Interviewer: The target is tRNA-specific adenosine deaminase, from the Terrabacteria group.

Target sequence: MEKYLEKLYNLALESSKNGDIPVGCLIIKDGNILSTGHNTRKCDNLVIGHAEINAICEAEKILGDFRLNGCILLTTLKPCKLCFEAIEASRIDKVYYLLDQNLNGLYEPLKYVKLDIGNNEYIDKYKKLFLDFFKNMR

Starting binder: SDFSEAQMFRSVKKKARRWLRKAQEALAELEASGDDSDDTKADIRELKSIIAHLKRGIETDDEKLIFRSMARAQRLLRRIQ

The predicted pose of the binder on its target:
């Protein structure tokens, strides 16, 4: 678990350094990191430059297949609507996120499960990274 | 090393217990309403079934039953909200 959380944090940090929302994403297959992504929306001027979409695209290129059945997606924040559609089209079986953004529980996709990692130091690191990012955007 | 099945399933059960509480709260509200309409009686029966299946899924570690039962709960609660 710890090495996934560290990798995910470094991806989120990379997004932040480039002025993007600090989100990282991992695609995991058979316990191994198949691909990674970070936000590139602002730095690459791409509306689809989301960590989740970038990680999906890389995984699909590596496998030579647009279908990611049997893969797990682990991301920093609950995926947005755009990323939800990409995740569904890619047929990813399981989606986990670390931090909640909203309270829309009756309309959230049930497949999206908040990963319970307990009192892990990386949760506090992620929260601080987000607070610092949005504070500096003002 | 361990993006483990145990940790994933613990997270799924935590979500299932949240939906169980939502279904139990909705059932209590309908039973307390005094509404004796056929629609309300049907909703009460459905909620009782959902609650029983969520409890069984959690108790027996049945992930498929958990997700199916949460979907039933979500659909019903959206309609009666």
């Amino acid at each position: 678990m710890e090495k996934y959380l560290e990798k995910l944090y470094n991806l989120a940090l990379e997004s932040s350094k480039n002025g993007d929302i600090p989100v990282g994403c991992l695609i995991i297959k058979d316990g191994n990191i198949l691909s990674t992504g970070h936000n590139t929306r602002k730095c690459d001027n791409l509306v689809i430059g989301h960590a989740e979409i970038n990680a999906i695209c890389e995984a699909e290129k590596i496998l030579g297949d647009f279908r990611l059945n049997g893969c797990i997606l682990l991301t920093t924040l609950k995926p947005c609507k755009l990323c939800f559609e990409a995740i569904e089209a890619s047929r990813i079986d399981k989606v986990y996120y670390l931090l909640d953004q909203n309270l829309n529980g009756l309309y959230e996709p049930l497949k999206y499960v908040k990963l319970d990692i307990g009192n892990n130091e990386y949760i506090d690191k992620y929260k601080k990274l987000f607070l610092d990012f949005f504070k500096n955007m003002r | 090393s361990d993006f483990s099945e145990a940790q994933m399933f613990r997270s799924v059960k935590k979500k299932a217990r949240r939906w169980l509480r939502k279904a139990q709260e909705a059932l209590a509200e309908l039973e307390a309403s005094g509404d004796d309409s056929d629609d309300t009686k049907a909703d009460i029966r459905e909620l009782k079934s959902i609650i029983a299946h969520l409890k069984r899924g959690i108790e027996t570690d049945d992930e498929k039953l958990i997700f199916r039962s949460m979907a039933r709960a979500q659909r019903l609660l959206r309609r009666i909200q």

Nothing here has been measured in a lab: the structures are computed, and each effect is called from how a structure prediction model scores the interface.

Interviewer: The first round makes three replacements in the binder: Gln7 to Ser and Arg10 to Lys in helix 1, and Arg78 to Leu in helix 3. What happens?

Designer: Computed binding goes down, so the starting design remains the parent. There, the binder's Arg10 forms a salt bridge and a hydrogen bond with the target's Asp116, Arg78 packs on Leu106 and Tyr107 and hydrogen-bonds to the backbone of Leu106, and Gln7 makes only marginal contact. With all three changed, the model finds no placement it trusts. Weaker polar anchoring is a possible reason, but the round can't say which replacement matters.

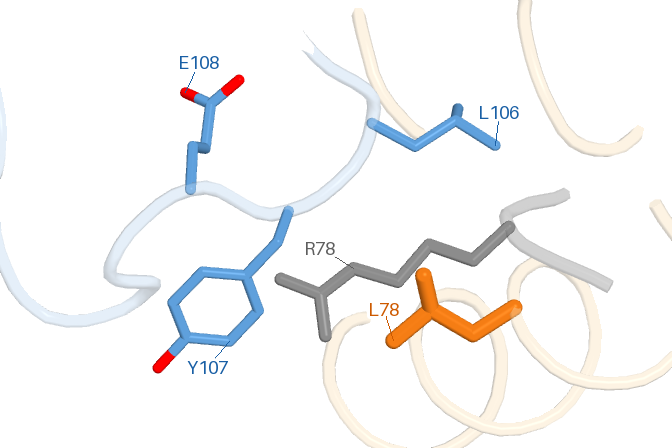
Close-up of the binder's Arg78 to Leu, with the old side chain in gray, the new one in orange, and target residues Leu106, Tyr107 and Glu108 in blue. The close-ups each come from a single predicted structure, whose polar contacts are dashed; the text counts only contacts that most of the models share.

Interviewer: Next is a single replacement in the loop at the binder's start, Asp2 to Ser.

Designer: It is predicted to be harmless, with no real change either way, and the parent stays. Asp2 only grazes the target's Met1 and Tyr4. Ser2 forms a hydrogen bond with Met1, but backbone to backbone, so its side chain isn't responsible. That probably explains why the swap matters so little.

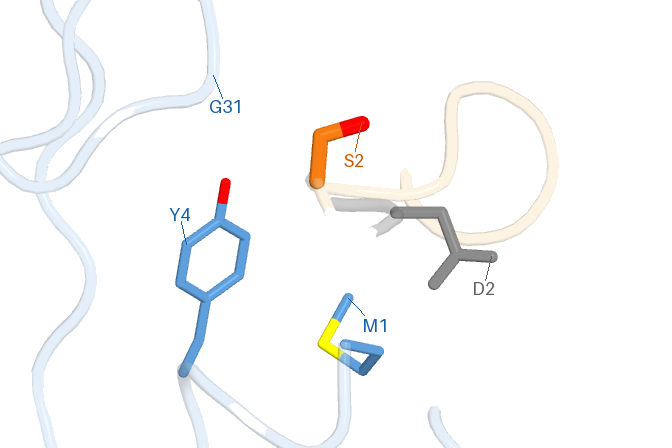
Close-up of the binder's Asp2 to Ser, with target residues Met1, Tyr4 and Gly31.

Interviewer: Two replacements follow on facing helices: Trp19 to Val in helix 1 and Gln74 to Tyr in helix 3.

Designer: The predicted effect is negative, and the pair is dropped. In the parent, Trp19 packs on the target's Leu106 and Leu110. Gln74 packs on the same two leucines, and its side chain hydrogen-bonds to the backbone of Leu106 and Glu108. The variant has no reliable pose. Val is much smaller than Trp, and Tyr is bulkier than Gln, so either could upset this patch; the round doesn't separate them.

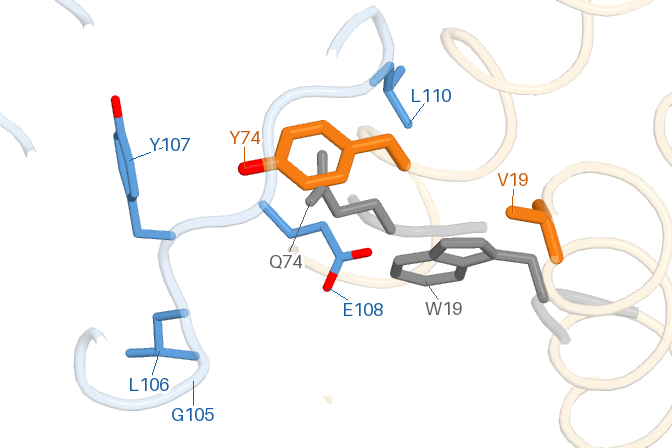
Close-up of the binder's Trp19 to Val and Gln74 to Tyr, with target residues Gly105, Leu106, Tyr107, Glu108 and Leu110.

Interviewer: Now two neighbors in helix 1 change together, Ser11 to Lys and Val12 to Ser.

Designer: Predicted affinity is lower, and the parent is kept. Ser11 packs on the target's Leu115 and hydrogen-bonds to the backbone of Asp116, while Val12 packs on Val113. Neither newcomer is placed with confidence. My inference is that a long charged chain suits the spot beside Leu115 poorly, and that Ser offers Val113 less greasy surface. Which counts for more is unknown.

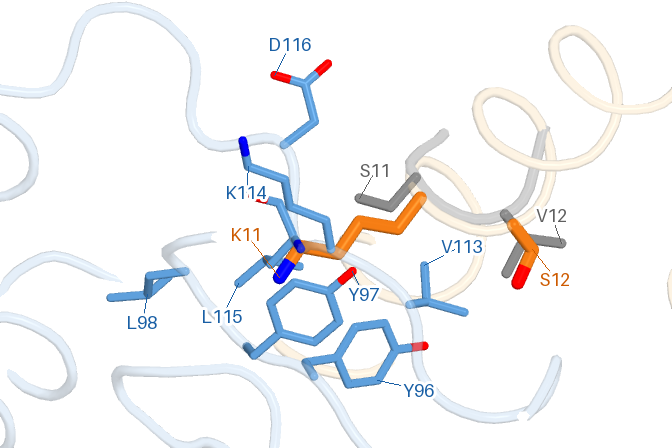
Close-up of the binder's Ser11 to Lys and Val12 to Ser, laid onto the earlier design's pose, with target residues Tyr96, Tyr97, Leu98, Val113, Lys114, Leu115 and Asp116.

Interviewer: Arg18, further along helix 1, is replaced alone: Arg18 to Ser.

Designer: Computed binding hardly moves, so the parent doesn't change. Arg18 forms a salt bridge with the target's Glu108, and Ser18 has no lasting contact at all. The likely reason the loss is tolerated is that the binder's Lys15 also pairs with Glu108, leaving that charge answered.

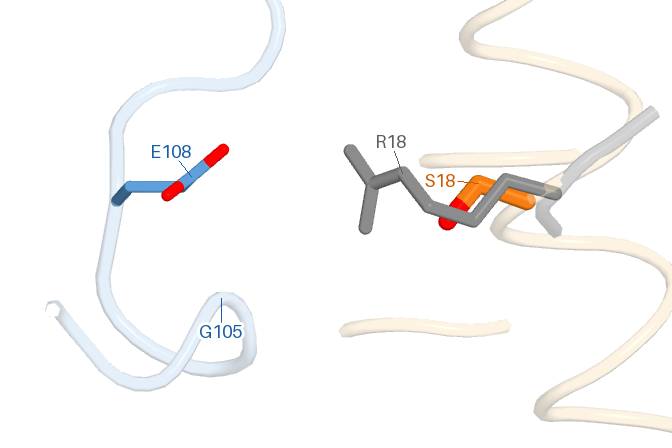
Close-up of the binder's Arg18 to Ser, with target residues Gly105 and Glu108.

Interviewer: The next round pairs Phe3 to Pro, in the opening loop, with Met8 to Leu, in helix 1.

Designer: The predicted effect is positive, and both replacements enter the parent. The contacts don't explain it. Phe3 packs on the target's Met1, Tyr4, Ile28, Ile72, Tyr96 and Leu115, whereas Pro3 keeps only Met1 and Tyr4. Met8 packs on Ile72 and Tyr96, and Leu8 keeps just Tyr96. The one gain is elsewhere, where the binder's Phe67 now packs on Lys94. Credit belongs to the pair, not to either member.

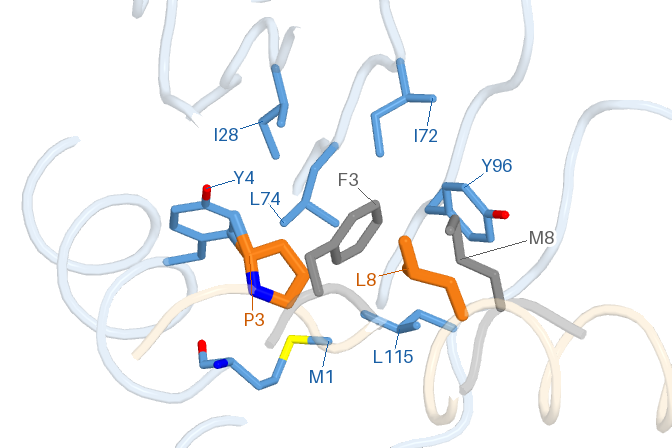
Close-up of the binder's Phe3 to Pro and Met8 to Leu, with target residues Met1, Tyr4, Ile28, Ile72, Leu74, Tyr96 and Leu115.

Interviewer: On that new parent, Trp19 to Ile in helix 1 comes with Glu63 to Asp in helix 3.

Designer: Together they are predicted to be harmful, and neither is carried forward. Trp19 packs on the target's Leu110, and Glu63 forms a salt bridge with Lys94. Afterwards neither position has a dependable placement. Ile covers less surface than Trp, and Asp has the same charge as Glu on a shorter chain, so lost reach is a plausible cause at both sites.

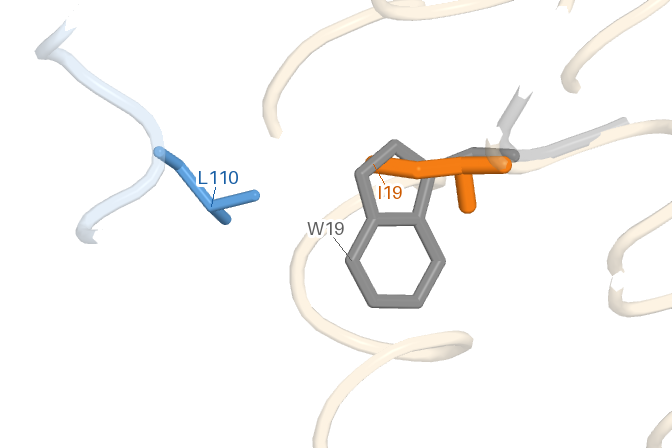
Close-up of the binder's Trp19 to Ile, with target residue Leu110.

Interviewer: Three replacements come next: Ser1 to Asp in the opening loop, Leu8 to Ile in helix 1 and Met70 to Gln in helix 3.

Designer: Computed binding drops sharply, and the parent stands. Ser1 hydrogen-bonds to the target's Met1 through both its backbone and its side chain, Leu8 packs on Tyr96, and Met70 packs on Leu110. None of these contacts can be read confidently in the variant. Swapping oily Met70 for polar Gln beside a leucine is one suspect, though the trio can't be untangled.

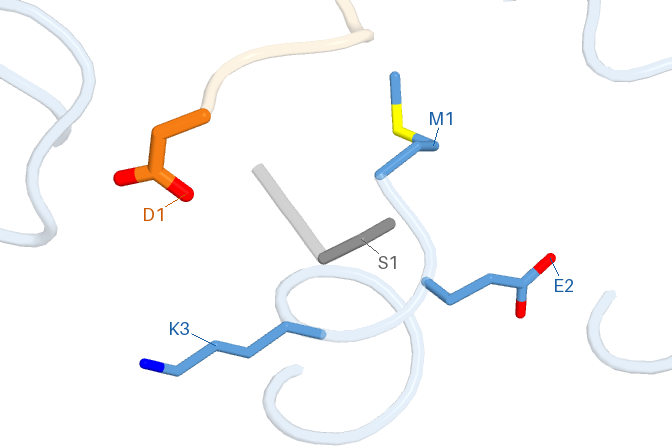
Close-up of the binder's Ser1 to Asp, laid onto the earlier design's pose, with target residues Met1, Glu2 and Lys3.

Interviewer: Gln7 in helix 1 is then replaced by itself, Gln7 to Thr.

Designer: Predicted affinity is higher, and because this is a lone replacement, the credit is Thr7's. It joins the parent. Gln7 packs on the target's Met1; Thr7 keeps that and adds Leu115. Thr is smaller and less polar, which probably suits these two oily neighbors. Elsewhere, the binder's Trp19 gains a hydrogen bond to Glu108, and Glu63 now packs on Lys94.

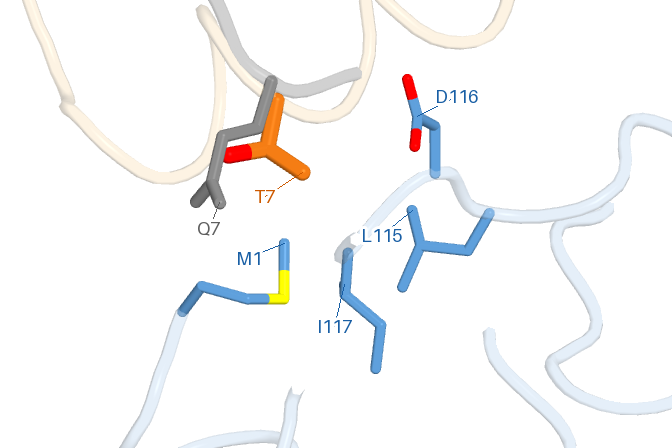
Close-up of the binder's Gln7 to Thr, with target residues Met1, Leu115, Asp116 and Ile117.

Interviewer: Back in helix 1, the next round combines Val12 to Ile with Trp19 to Tyr.

Designer: The predicted effect is negative, so the parent holds. Ile12 still packs on the target's Val113 but trades Tyr96 for Lys94. Tyr19 keeps Leu106 and Leu110 and hydrogen-bonds to the backbone of Leu106, yet loses Trp19's packing and hydrogen bond with Glu108. The binder's Leu77 and Arg78 also let go of Leu106, which new contacts from Lys22 and Gln81 don't seem to offset. Tyr's smaller ring system may be part of the reason.

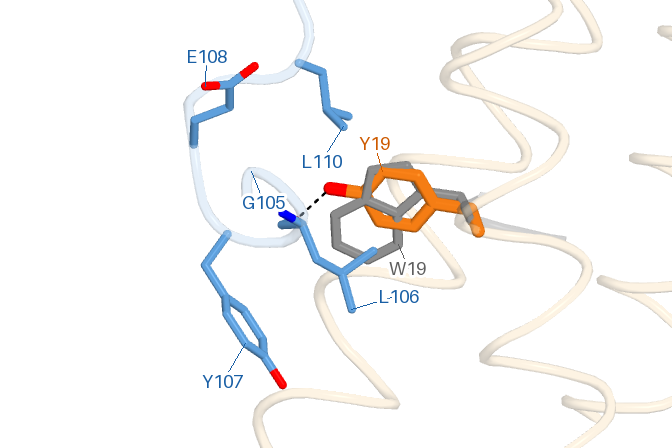
Close-up of the binder's Trp19 to Tyr, with target residues Gly105, Leu106, Tyr107, Glu108 and Leu110.

Interviewer: Trp19 to Leu is tried alongside Ala71 to Trp in helix 3, which places a large ring on the other helix.

Designer: That is a large predicted loss, and the pair is discarded. Trp71 does pack on the target's Leu110, which Ala71 only brushes. But Leu19 hardly reaches Leu110 and gives up Leu106 and Glu108. The binder's Gln74, Leu77 and Arg78 lose contacts with Leu106 too. It seems a ring at 71 doesn't stand in for the one at 19.

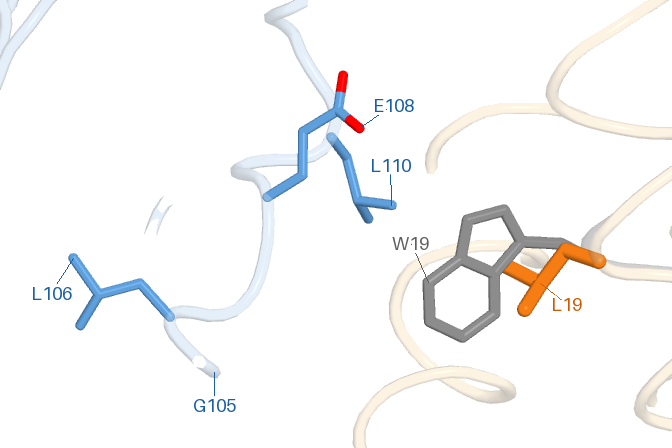
Close-up of the binder's Trp19 to Leu, with target residues Gly105, Leu106, Glu108 and Leu110.

Interviewer: Next, Arg18 to His in helix 1 is joined by Gln74 to Lys in helix 3.

Designer: Computed binding falls a long way, and the parent is unchanged. Arg18 has only a faint hold on the target's Asn104 and Glu108 here. Gln74 is busier, packing on Leu110 and hydrogen-bonding to the backbone of Leu106 and Glu108. The variant's pose is unreliable. Lys brings a charge where Gln is neutral, a possible cause, but this pair alone doesn't prove it.

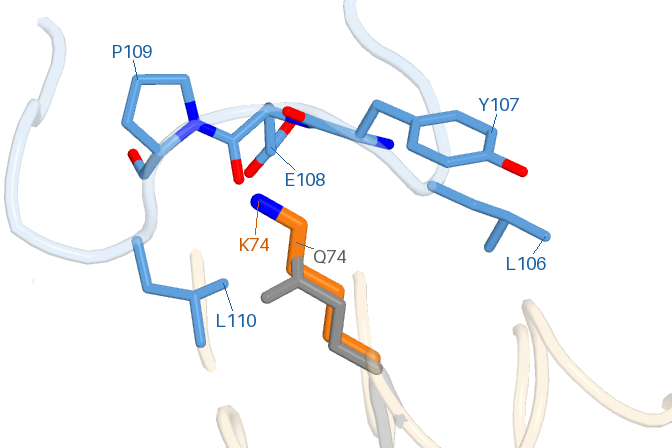
Close-up of the binder's Gln74 to Lys, laid onto the earlier design's pose, with target residues Leu106, Tyr107, Glu108, Pro109 and Leu110.

Interviewer: And with Gln74 to Arg as the only replacement?

Designer: It is predicted to be strongly harmful, and this time nothing else can be blamed. The parent keeps Gln74. The same contacts with the target's Leu106, Glu108 and Leu110 are at stake, and Arg74 gets no trustworthy placement. Arg can hydrogen-bond as well, so the likelier trouble is its extra length and charge.

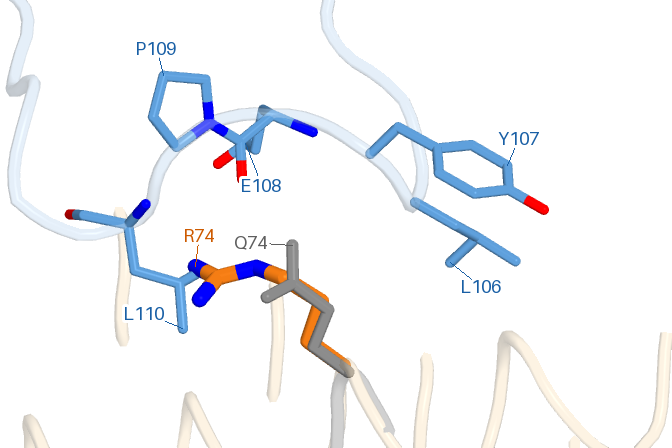
Close-up of the binder's Gln74 to Arg, laid onto the earlier design's pose, with target residues Leu106, Tyr107, Glu108, Pro109 and Leu110.

Interviewer: A triple follows: Trp19 to His in helix 1, Leu77 to Trp in helix 3 and Gln81 to Phe in the closing loop.

Designer: Predicted affinity is far lower, and all three are set aside. In the parent, each of these residues packs on the target's Leu106, and Trp19 also meets Glu108 and Leu110. The model can't place the new side chains with confidence. Changing the size of three neighbors around one leucine probably disturbs the fit, but no single culprit emerges.

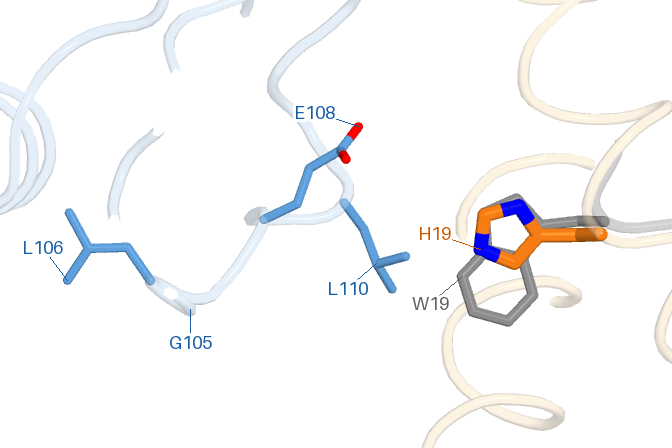
Close-up of the binder's Trp19 to His, with target residues Gly105, Leu106, Glu108 and Leu110.

Interviewer: Ala23 to Ser, late in helix 1, is the next single replacement.

Designer: No meaningful change is predicted, and the parent stays as it is. Neither Ala23 nor Ser23 has a lasting contact with the target. A small side chain swapped for another small one, away from the interface, would be expected to do little.

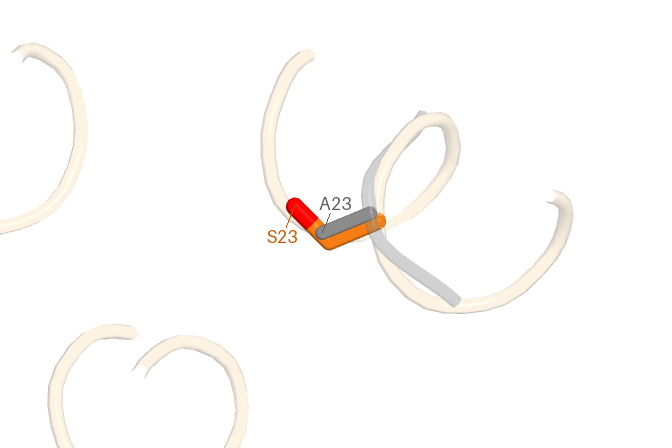
Close-up of the binder's Ala23 to Ser, with no target residue close enough to be drawn.

Interviewer: Now Leu8 to Phe in helix 1 goes with Glu63 to Lys in helix 3.

Designer: The pair is predicted to be very damaging, and the parent survives intact. Leu8 packs on the target's Tyr96, and Glu63 both packs on Lys94 and forms a salt bridge with it. Lys63 would set positive charge against positive charge, a likely problem. Phe8 is also bulkier than Leu, so the blame may be shared.

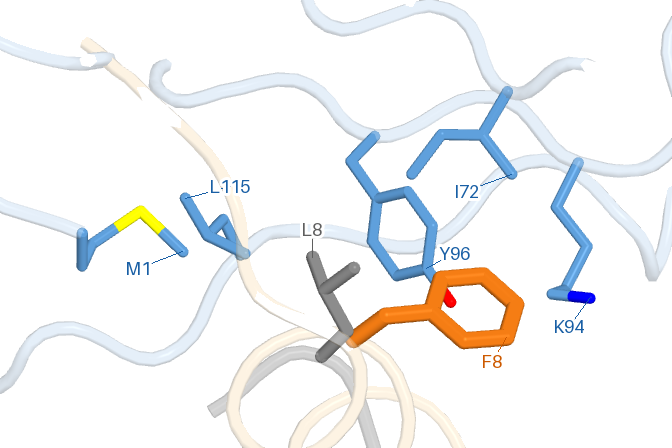
Close-up of the binder's Leu8 to Phe, laid onto the earlier design's pose, with target residues Met1, Ile72, Lys94, Tyr96 and Leu115.

Interviewer: This round has three replacements: Ser4 to Leu and Val12 to Ile in helix 1, and Arg78 to Leu in helix 3.

Designer: Computed binding goes up, and all three are carried forward. Leu4 keeps the target's Met1 and Tyr4 and adds Ile28, at the cost of Ser4's hydrogen bond to the Met1 backbone. Ile12 gives up Tyr96 and Val113 for Lys94. Leu78 still packs on Leu106 and Tyr107 without Arg78's hydrogen bond, and the binder's Leu8 picks up Ile72. More oily surface may be what helps, though the shares are unknown.

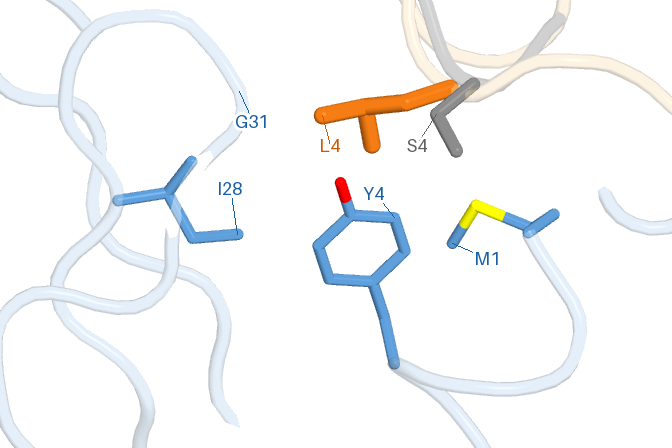
Close-up of the binder's Ser4 to Leu, with target residues Met1, Tyr4, Ile28 and Gly31.

Interviewer: Which design is best overall, then?

Designer: The one from that round. It carries Phe3 to Pro, Ser4 to Leu, Gln7 to Thr, Met8 to Leu, Val12 to Ile and Arg78 to Leu, and its predicted binding is far better than the starting design's.

Final design: SDPLEATLFRSIKKKARRWLRKAQEALAELEASGDDSDDTKADIRELKSIIAHLKRGIETDDEKLIFRSMARAQRLLLRIQ

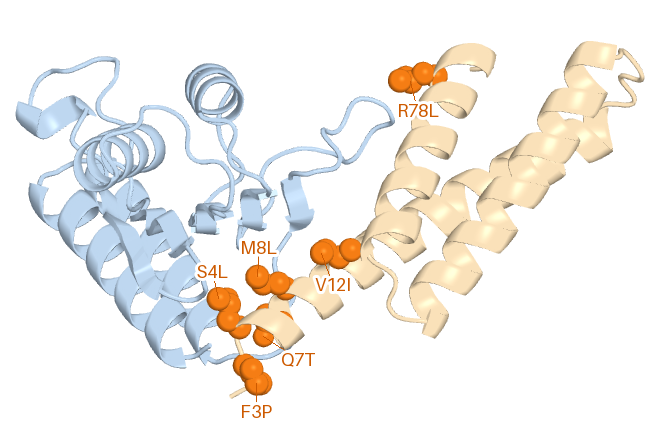
The whole final complex, with the target in pale blue, the binder in pale orange, and the side chains that differ from the start as orange spheres.

Interviewer: What does this target want from a binder?

Designer: The predictions favor an oily strip flanked by matched charges. Near the target's Met1, Tyr4 and Ile28, they favor Leu at binder position 4, though it was tested only in company. Thr at 7 has the clearest support, having been tried alone. Leu at 8 fits beside Ile72 and Tyr96; Ile and Phe there both came in losing combinations.

Around Leu106 and Leu110, keep Trp19: Val, Ile, Tyr, Leu and His all came in rounds that lost, though always with partners. Keep Gln74 too, a neutral side chain that hydrogen-bonds to the target's backbone; Arg alone is predicted to be very harmful, and Lys and Tyr fared badly in pairs. Met70, Leu77 and Leu78 add oily contact. Leu78 belongs to both a losing and a winning trio, as Ile12 does to a losing pair and that same winning trio, so their value may depend on context.

For charge, the final model pairs the binder's Arg10 with Asp116, Lys15 with Glu108, and Glu63 with Lys94. Lys15 was never varied, so its importance is inferred from contacts alone. Avoid positive charge at 63, and be wary of shortening that side chain. Positions 2, 18 and 23 look more forgiving, since Ser at each changes little.